Engineer: The site is a helical surface where nonpolar side chains lie beside arginine and glutamate, so a binder has to cover greasy patches without leaving buried charges unpaired. The target is a NIF system FeS cluster assembly NifU C-terminal domain-containing protein from an unclassified Porphyromonas.

Target: MNALSFNTENVSEVLSKRVRPLLLQHGGDLELVEVKGKLIRVRFLGSCSSCPSLNDTMERVVQSIVREAFGDDTLQVALRQGVSEDLLQQAKAILRQRKLQP

Starting nanobody: EVQLVESGGGVVQPGGSLRLSCAASGSIFFVLKSAWYRQAPGKQRELVALIGPLGTTTSADSVKGRFTISRVNAKDTVYLQMNSLRPEDTALYYCYMNIVTFGREGDYWGQGTLVTVSS

Backbone model:
């Protein structure tokens, strides 16, 4: 058996076995969002989810791990999300109150 | 700051063995890959062997079967076991690591350790 076959189940297993332990050491976690072609989209969870500089470096770490696991240097990982839906809903609640809006 | 320190170089006869060591110190978040490079007088620096974060290794064709890169017990120390040494292996050997620290990724190089293979 050479490199793992590239599919969603094996991507999820690699993230669970090889990436999550590293993130848990730093109070974080991740979830797999989708696999499309050569793109693996994940979302950061926990204490690391809103630290932009750490997110950028963790994106490189996860990408290095999956590229080695599948033997494919063209794989790309996207860890960053825009404004979270939760934050957006909090902002809308503040705007509804109006008096709390800066 | 990250510093890499090599050791283990020296003079050895053809057919002999040496083990190079490279230790990284400083604020290290993750090591993305580690490698040994070498540069002989008048030649360009060339990759000898590389080890990834999951332990997969690759080696230059000229050293396959003779040199083994490894990492043990800590991601911040890497070794090069060199067996069946030949005069053409004479070079300055450099440790390289691609390291993530807080807020940045960088390429780090040691000062080099000299290996001389001669009778």
């Amino acid at each position: 058996m050479n490199a793992l076959s590239f599919n969603t189940e094996n991507v999820s297993e690699v993230l669970s076995k090889r990436v999550r332990p590293l993130l848990l050491q730093h109070g974080g976690d991740l979830e797999l969002v989708e696999v499309k072609g050569k793109l693996i989209r994940v979302r950061f969870l926990g204490s690391c989810s809103s630290c932009p500089s750490l997110n950028d470096t963790m994106e490189r770490v996860v990408q290095s791990i999956v590229r080695e696991a599948f033997g494919d240097d063209t794989l790309q990982v996207a860890l960053r999300q825009g404004v979270s839906e939760d934050l957006l809903q909090q902002a809308k609640a503040i705007l509804r109150q109006r008096k709390l809006q800066p | 700051e990250v510093q890499l320190v090599e050791s283990g170089g020296g003079v050895v006869q053809p057919g002999g063995s040496l083990r190079l060591s490279c230790a990284a110190s400083g604020s290290i978040f993750f090591v993305l890959k580690s490698a040994w490079y070498r540069q002989a007088p008048g030649k360009q620096r060339e990759l000898v062997a590389l080890i990834g974060p999951l332990g997969t290794t690759t080696s230059a064709d000229s050293v396959k079967g003779r040199f083994t890169i490894s990492r043990v017990n800590a991601k911040d120390t890497v070794y090069l076991q060199m067996n069946s040494l030949r005069p053409e292996d004479t070079a300055l050997y450099y440790c390289y690591m691609n390291i993530v620290t807080f807020g940045r990724e960088g390429d780090y190089w040691g000062q080099g350790t000299l290996v001389t293979v001669s009778s």

How do they meet?

Analyst: Every structure and binding outcome here is computed, with nothing measured. Numbering is sequential along each chain, not by an antibody scheme. In the binder's CDR1 loop, F29 lies against target H26, L54 and M58, F30 against L22 and V61, and L32 against R60 and V61. CDR2 covers target I65 and hydrogen-bonds to E68, while CDR3 reaches target L54, T57, R60 and V61.

Engineer: What happens with the binder changes F29I, F30E, L54Y and T101Y?

Analyst: A large predicted loss, with no reliable placement on the target. Both CDR1 phenylalanines go, along with binder L54, which nestles among target R18, I65, E68 and A69. No single change can be blamed.

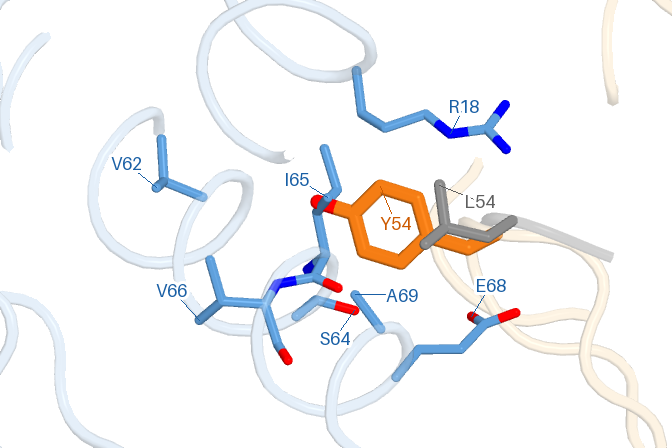
L54Y overlaid on the earlier pose near target R18, I65, E68 and A69, with the old side chain gray, the new one orange and target residues blue. Here and below, any dashes link polar atoms that lie close in one sampled model; only those that persist from model to model count as bonds in the text.

Engineer: And G52H, P53R, G55K and V100Q?

Analyst: This mutant is computed to be strongly unfavorable, and its position is uncertain. Binder P53 originally touches target S64 and I65, and binder V100 touches target T57 and V61. Longer polar side chains may suit those patches poorly or crowd CDR2.

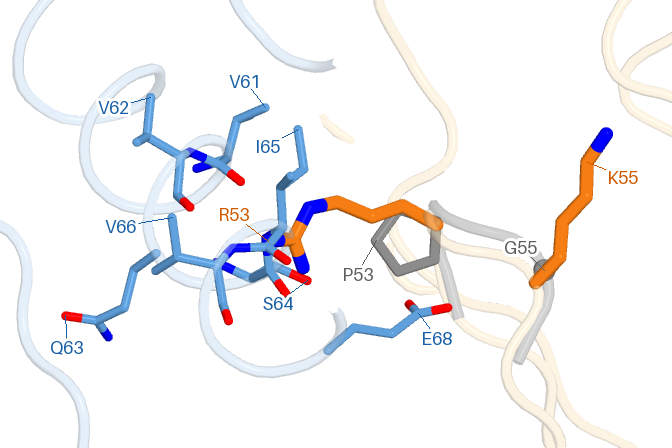
P53R and G55K overlaid on the earlier pose near target S64, I65 and E68.

Engineer: What about F30R alone?

Analyst: The predicted loss is large, and no dependable complex emerges. Arginine probably puts a charge where the ring covered nonpolar target L22 and V61, which cannot repay the cost of stripping away its water.

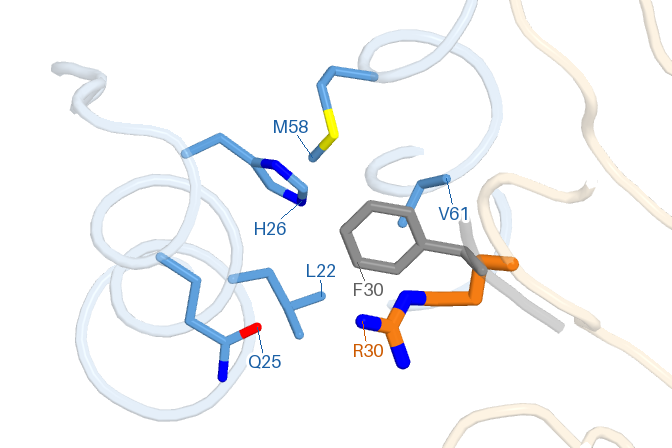
F30R beside target L22 and V61.

Engineer: How does L54E fare?

Analyst: It is computed to be very unfavorable, with no settled pose. Target R18 could offer a salt bridge, but the carboxylate would also face target I65, A69 and the like-charged E68, likely a poor trade for leucine.

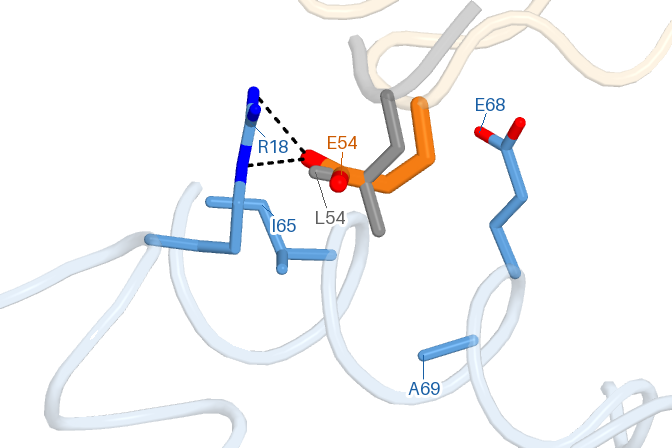
L54E among target R18, I65, E68 and A69.

Engineer: Take F29L, G52R, L54N and G55D together.

Analyst: They give a large predicted loss and an unresolved interface. Asparagine makes binder position 54 polar, and aspartate adds negative charge where the binder's G55 backbone bonds to target E68. Either could contribute, as could the other changes.

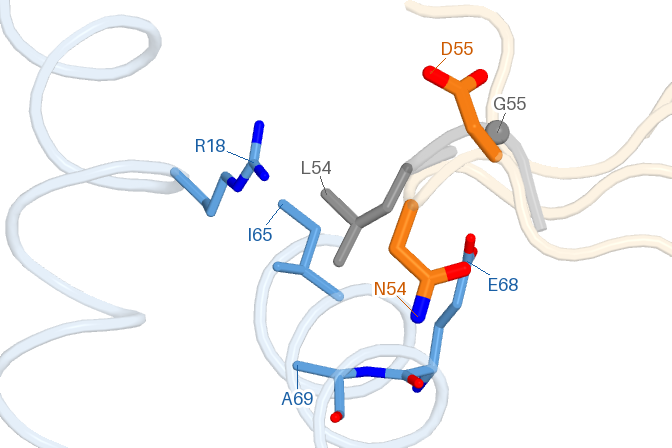
L54N and G55D overlaid on the earlier pose near target R18, I65 and E68.

Engineer: What of L54W, T56I and E105Y?

Analyst: Strongly unfavorable in the prediction, with no trustworthy new contacts. The binder gives up the T56 hydroxyl that bonds to target E68 and the E105 charge that pairs with target R60. Tryptophan may also be too bulky for leucine's place.

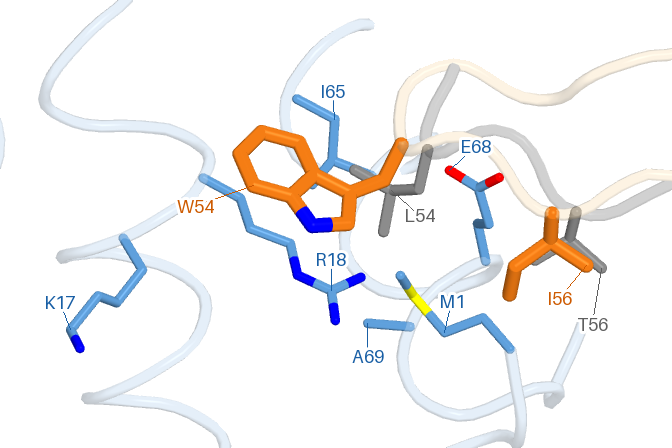
L54W and T56I near target R18, I65 and E68.

Engineer: And F30Y, L32Y and L54V?

Analyst: Another large predicted loss, leaving the docking in doubt. Valine may fall short of leucine's contacts, and tyrosine at binder position 32 may crowd target R60 and V61, but the effects cannot be separated.

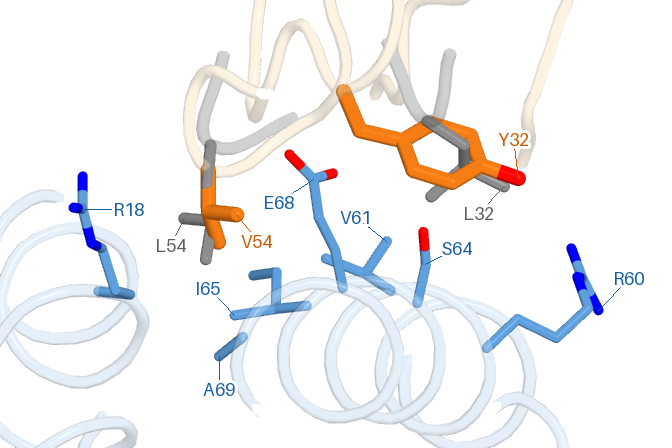
L54V and L32Y near target R60, V61, I65 and E68.

Engineer: What does L54M do by itself?

Analyst: It is computed to be strongly unfavorable, with no clear binding arrangement. Methionine is nonpolar and close to leucine in size, so the patch around target I65 and A69 seems to need leucine's branched shape as well as its greasiness.

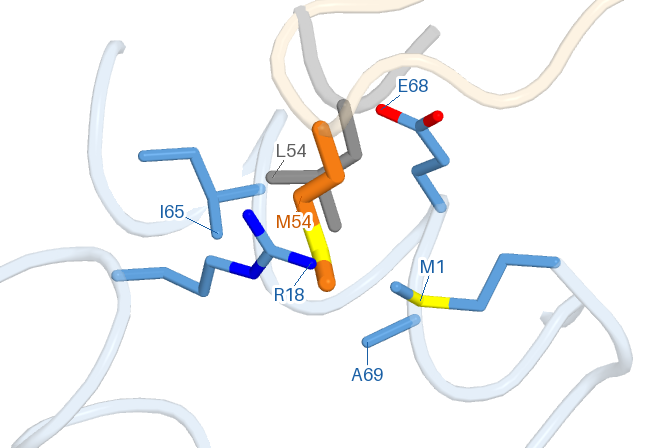
L54M among target R18, I65, E68 and A69.

Engineer: How about F29H?

Analyst: A predicted loss. Phenylalanine's contacts with target H26, L54 and M58 disappear, and histidine only grazes target T57. Binder F30 trades target L22 for T57, while binder L32 gains target S64 and the binder's G103 backbone bonds to target T57. These apparently fail to compensate for a smaller, more polar ring.

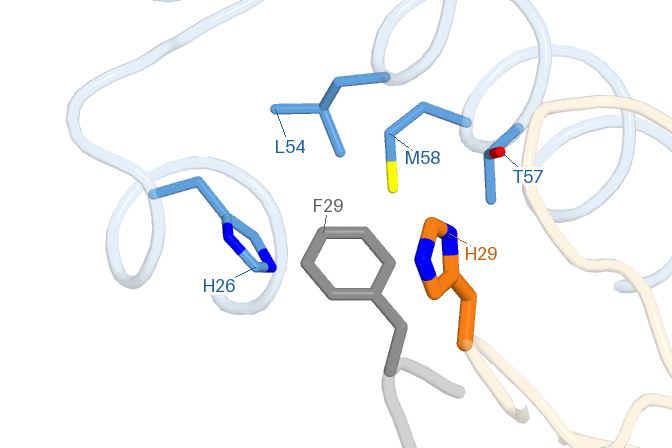
F29H near target H26, L54, T57 and M58.

Engineer: What comes of L54R, G55R and T56I?

Analyst: The computed loss is large, and the binder has no convincing placement. Arginines might seem to complement target E68, but the existing grip uses backbone bonds, a threonine hydroxyl and close packing, which added charge probably cannot replace.

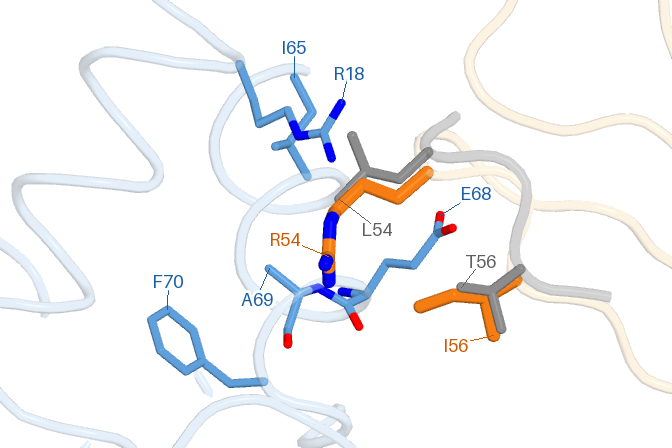
L54R and T56I overlaid on the earlier pose near target R18, I65 and E68.

Engineer: And F30Y, G52K and N98K?

Analyst: The mutant is computed to be about neutral, so the starting sequence remains the working design. Binder Y30 keeps target L22 and V61 and adds I65, and binder K52 lies against target E68, which glycine hardly reached. However, binder P53 loses target S64 and I65, and K98 finds no lasting partner where asparagine brushed target R60. These effects may cancel.

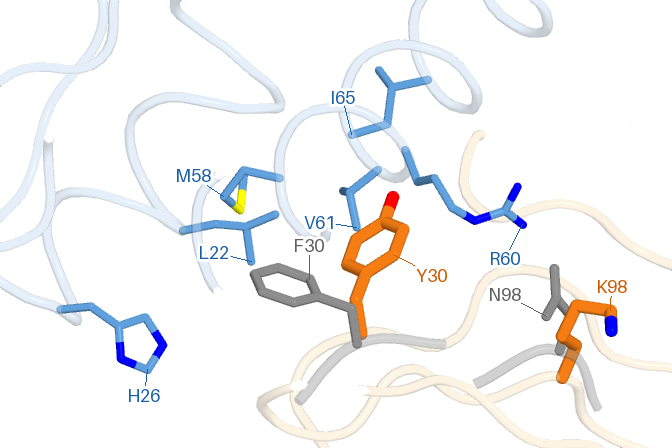
F30Y and N98K near target L22, R60, V61 and I65.

Engineer: What about F30N, G52Y, G55P and N98E?

Analyst: A large predicted loss, without a credible pose. Asparagine is probably poor cover for target L22 and V61, and proline removes the backbone NH at binder position 55, a likely donor to target E68.

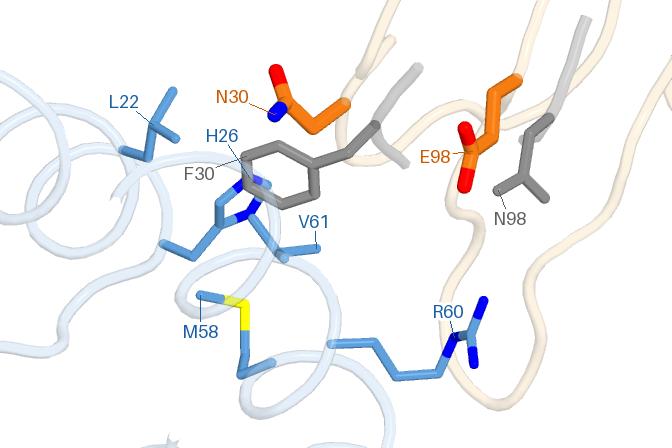
F30N and N98E near target L22, R60 and V61.

Engineer: How does P53Y fare?

Analyst: It is a predicted gain and enters the working design. Where proline touched target S64 and I65, tyrosine spans target L22 and I65 and adds a backbone hydrogen bond to E68. Binder L32 picks up target S64 and I65, though binder F29 loses target M58 and binder V100 loses target T57. The benefit plausibly comes from a broader ring and a backbone NH that proline lacks.

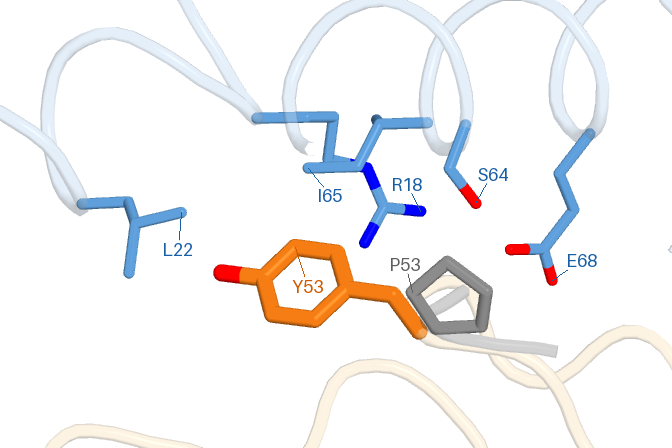
P53Y near target L22, S64, I65 and E68.

Engineer: On that background, what do G52K, N98D and E105D do?

Analyst: They are computed to be favorable, and all join the working design. Binder K52 rests against target E68. Binder D98 forms a salt bridge with target R60, where asparagine had no steady contact, and the shorter D105 keeps its own R60 bridge while touching and hydrogen-bonding to target T57. Binder V100 regains target T57 and binder F102 meets target H26, while binder L32 loses target I65. Pairing the arginine with both acids may help, though this mutant does not isolate that.

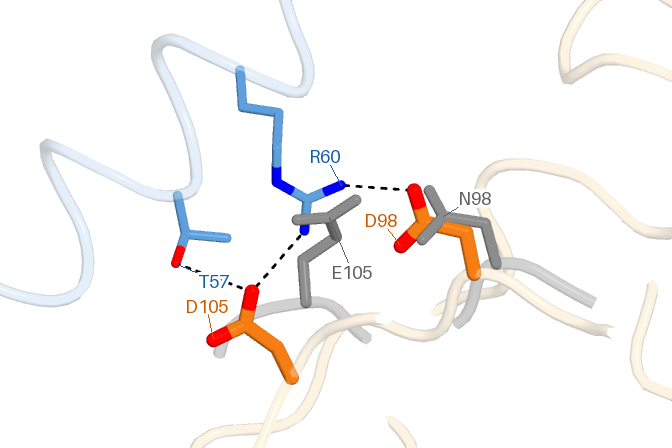
E105D and N98D beside target T57 and R60.

Engineer: And F30I, K33P, T57Y and F102M in the binder?

Analyst: A predicted gain, so all are carried forward. Binder I30 holds target L22 and V61 as phenylalanine did. Binder positions 33 and 57 make no steady contact before or after, and M102 gives up target H26 to skim target C48 and L54. Binder F29 recovers target M58 and binder V100 gains target V61, but binder Y53 loses target L22 and D105 loses its hydrogen bond to target T57. The contacts do not clearly explain the gain.

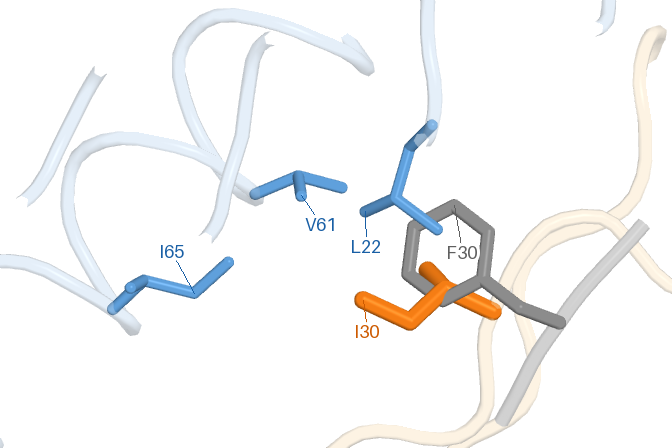
F30I beside target L22, V61 and I65.

Engineer: What about Y53K?

Analyst: The predicted loss is large. The backbone bond to target E68 survives, but the packing against target I65 goes. Both proline and tyrosine supplied that contact, which suggests that this position needs nonpolar cover for I65.

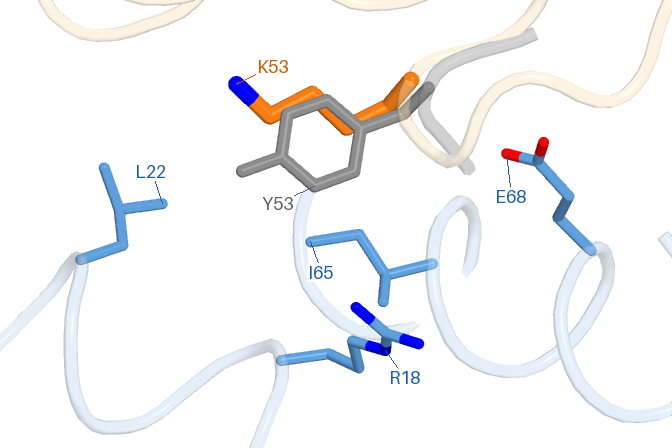
Y53K near target L22, I65 and E68.

Engineer: Take K52Y, T56H, M102N and D105E.

Analyst: The set is computed to be unfavorable. Binder Y52 and H56 preserve the contacts with target E68, H56 adds target M1, and binder E105 still pairs with target R60. But binder N102 has no stable contact, D98 loses its bridge to target R60, and V100 leaves target V61. A loosened CDR3 may be the cause.

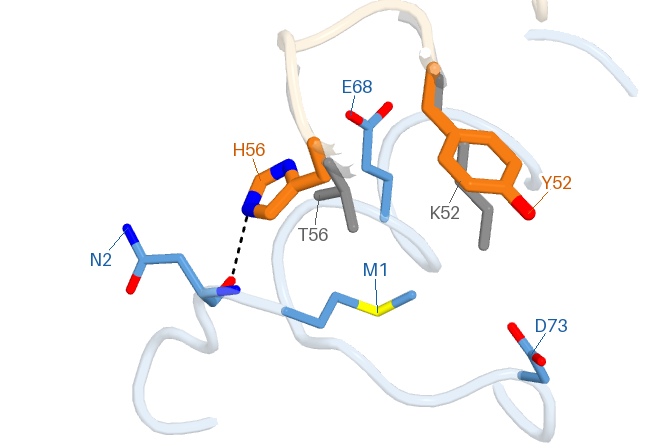
T56H and K52Y near target M1, E68 and D73.

Engineer: What does K52N do alone?

Analyst: It brings a large predicted loss. Asparagine still touches target E68, but binder G55 and T56 lose their backbone bonds to it, and binder L32 loses target V61. In this background, lysine's reach may help keep the loop and the glutamate aligned.

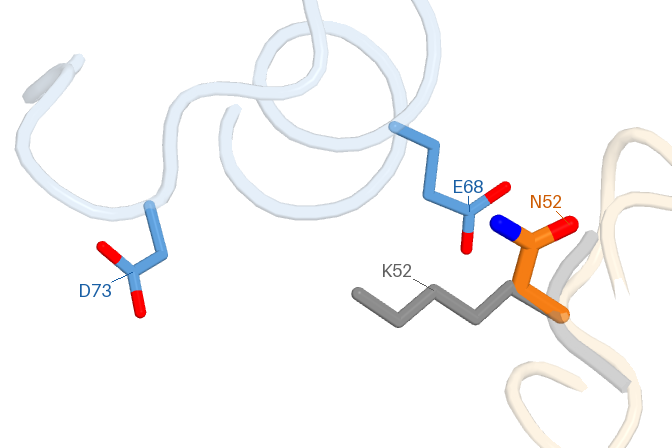
K52N beside target E68 and D73.

Engineer: And L32E, G55D and T56P?

Analyst: They are computed to be strongly unfavorable, with no well-defined complex. One acid replaces the leucine lying on target V61 and S64, another comes beside target E68, and proline removes both the hydroxyl and backbone NH of binder T56. Each is a plausible cause.

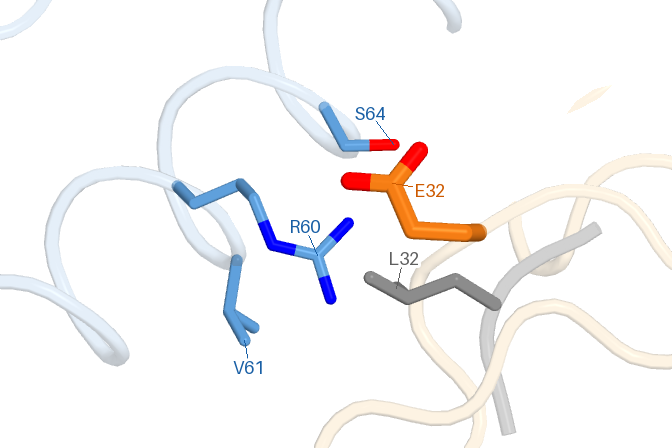
L32E overlaid on the earlier pose near target R60, V61 and S64.

Engineer: Which design comes out best overall?

Analyst: The working design carrying F30I, K33P, G52K, P53Y, T57Y, N98D, F102M and E105D. It shows a large predicted gain over the start, and its interface is modelled with confidence.

Final nanobody: EVQLVESGGGVVQPGGSLRLSCAASGSIFIVLPSAWYRQAPGKQRELVALIKYLGTYTSADSVKGRFTISRVNAKDTVYLQMNSLRPEDTALYYCYMDIVTMGRDGDYWGQGTLVTVSS

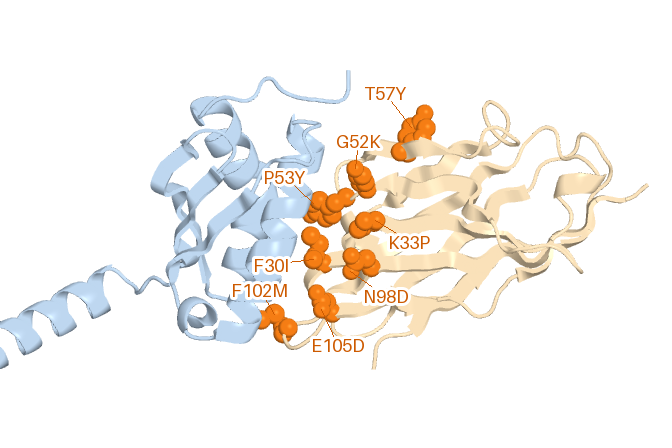
The whole final complex, with the target pale blue, the binder pale orange and side chains that differ from the start as orange spheres.

Engineer: So what does this target want from a binder?

Analyst: The predictions favor nonpolar cover from CDR1: phenylalanine at binder position 29 against target L22, H26 and M58, isoleucine or an aromatic ring at 30 over target L22 and V61, and leucine at 32 on target V61 and S64. In CDR2 they favor tyrosine at 53 on target I65 and specifically leucine at 54. Target E68 is held by the binder's backbone from 53 to 56 and the T56 hydroxyl, with K52 alongside. In CDR3 they favor valine at 100 on target T57 and V61, and aspartates at 98 and 105 around target R60, although those acids arrive as part of a group.

The clearest things to avoid, by these predictions, are arginine at binder position 30, lysine at 53, histidine at 29, asparagine in place of K52, and even a conservative replacement of binder L54. Charged residues or proline at 55, and loss of the hydrogen-bonding side chain at 56, also look risky, though that evidence comes only from combined changes.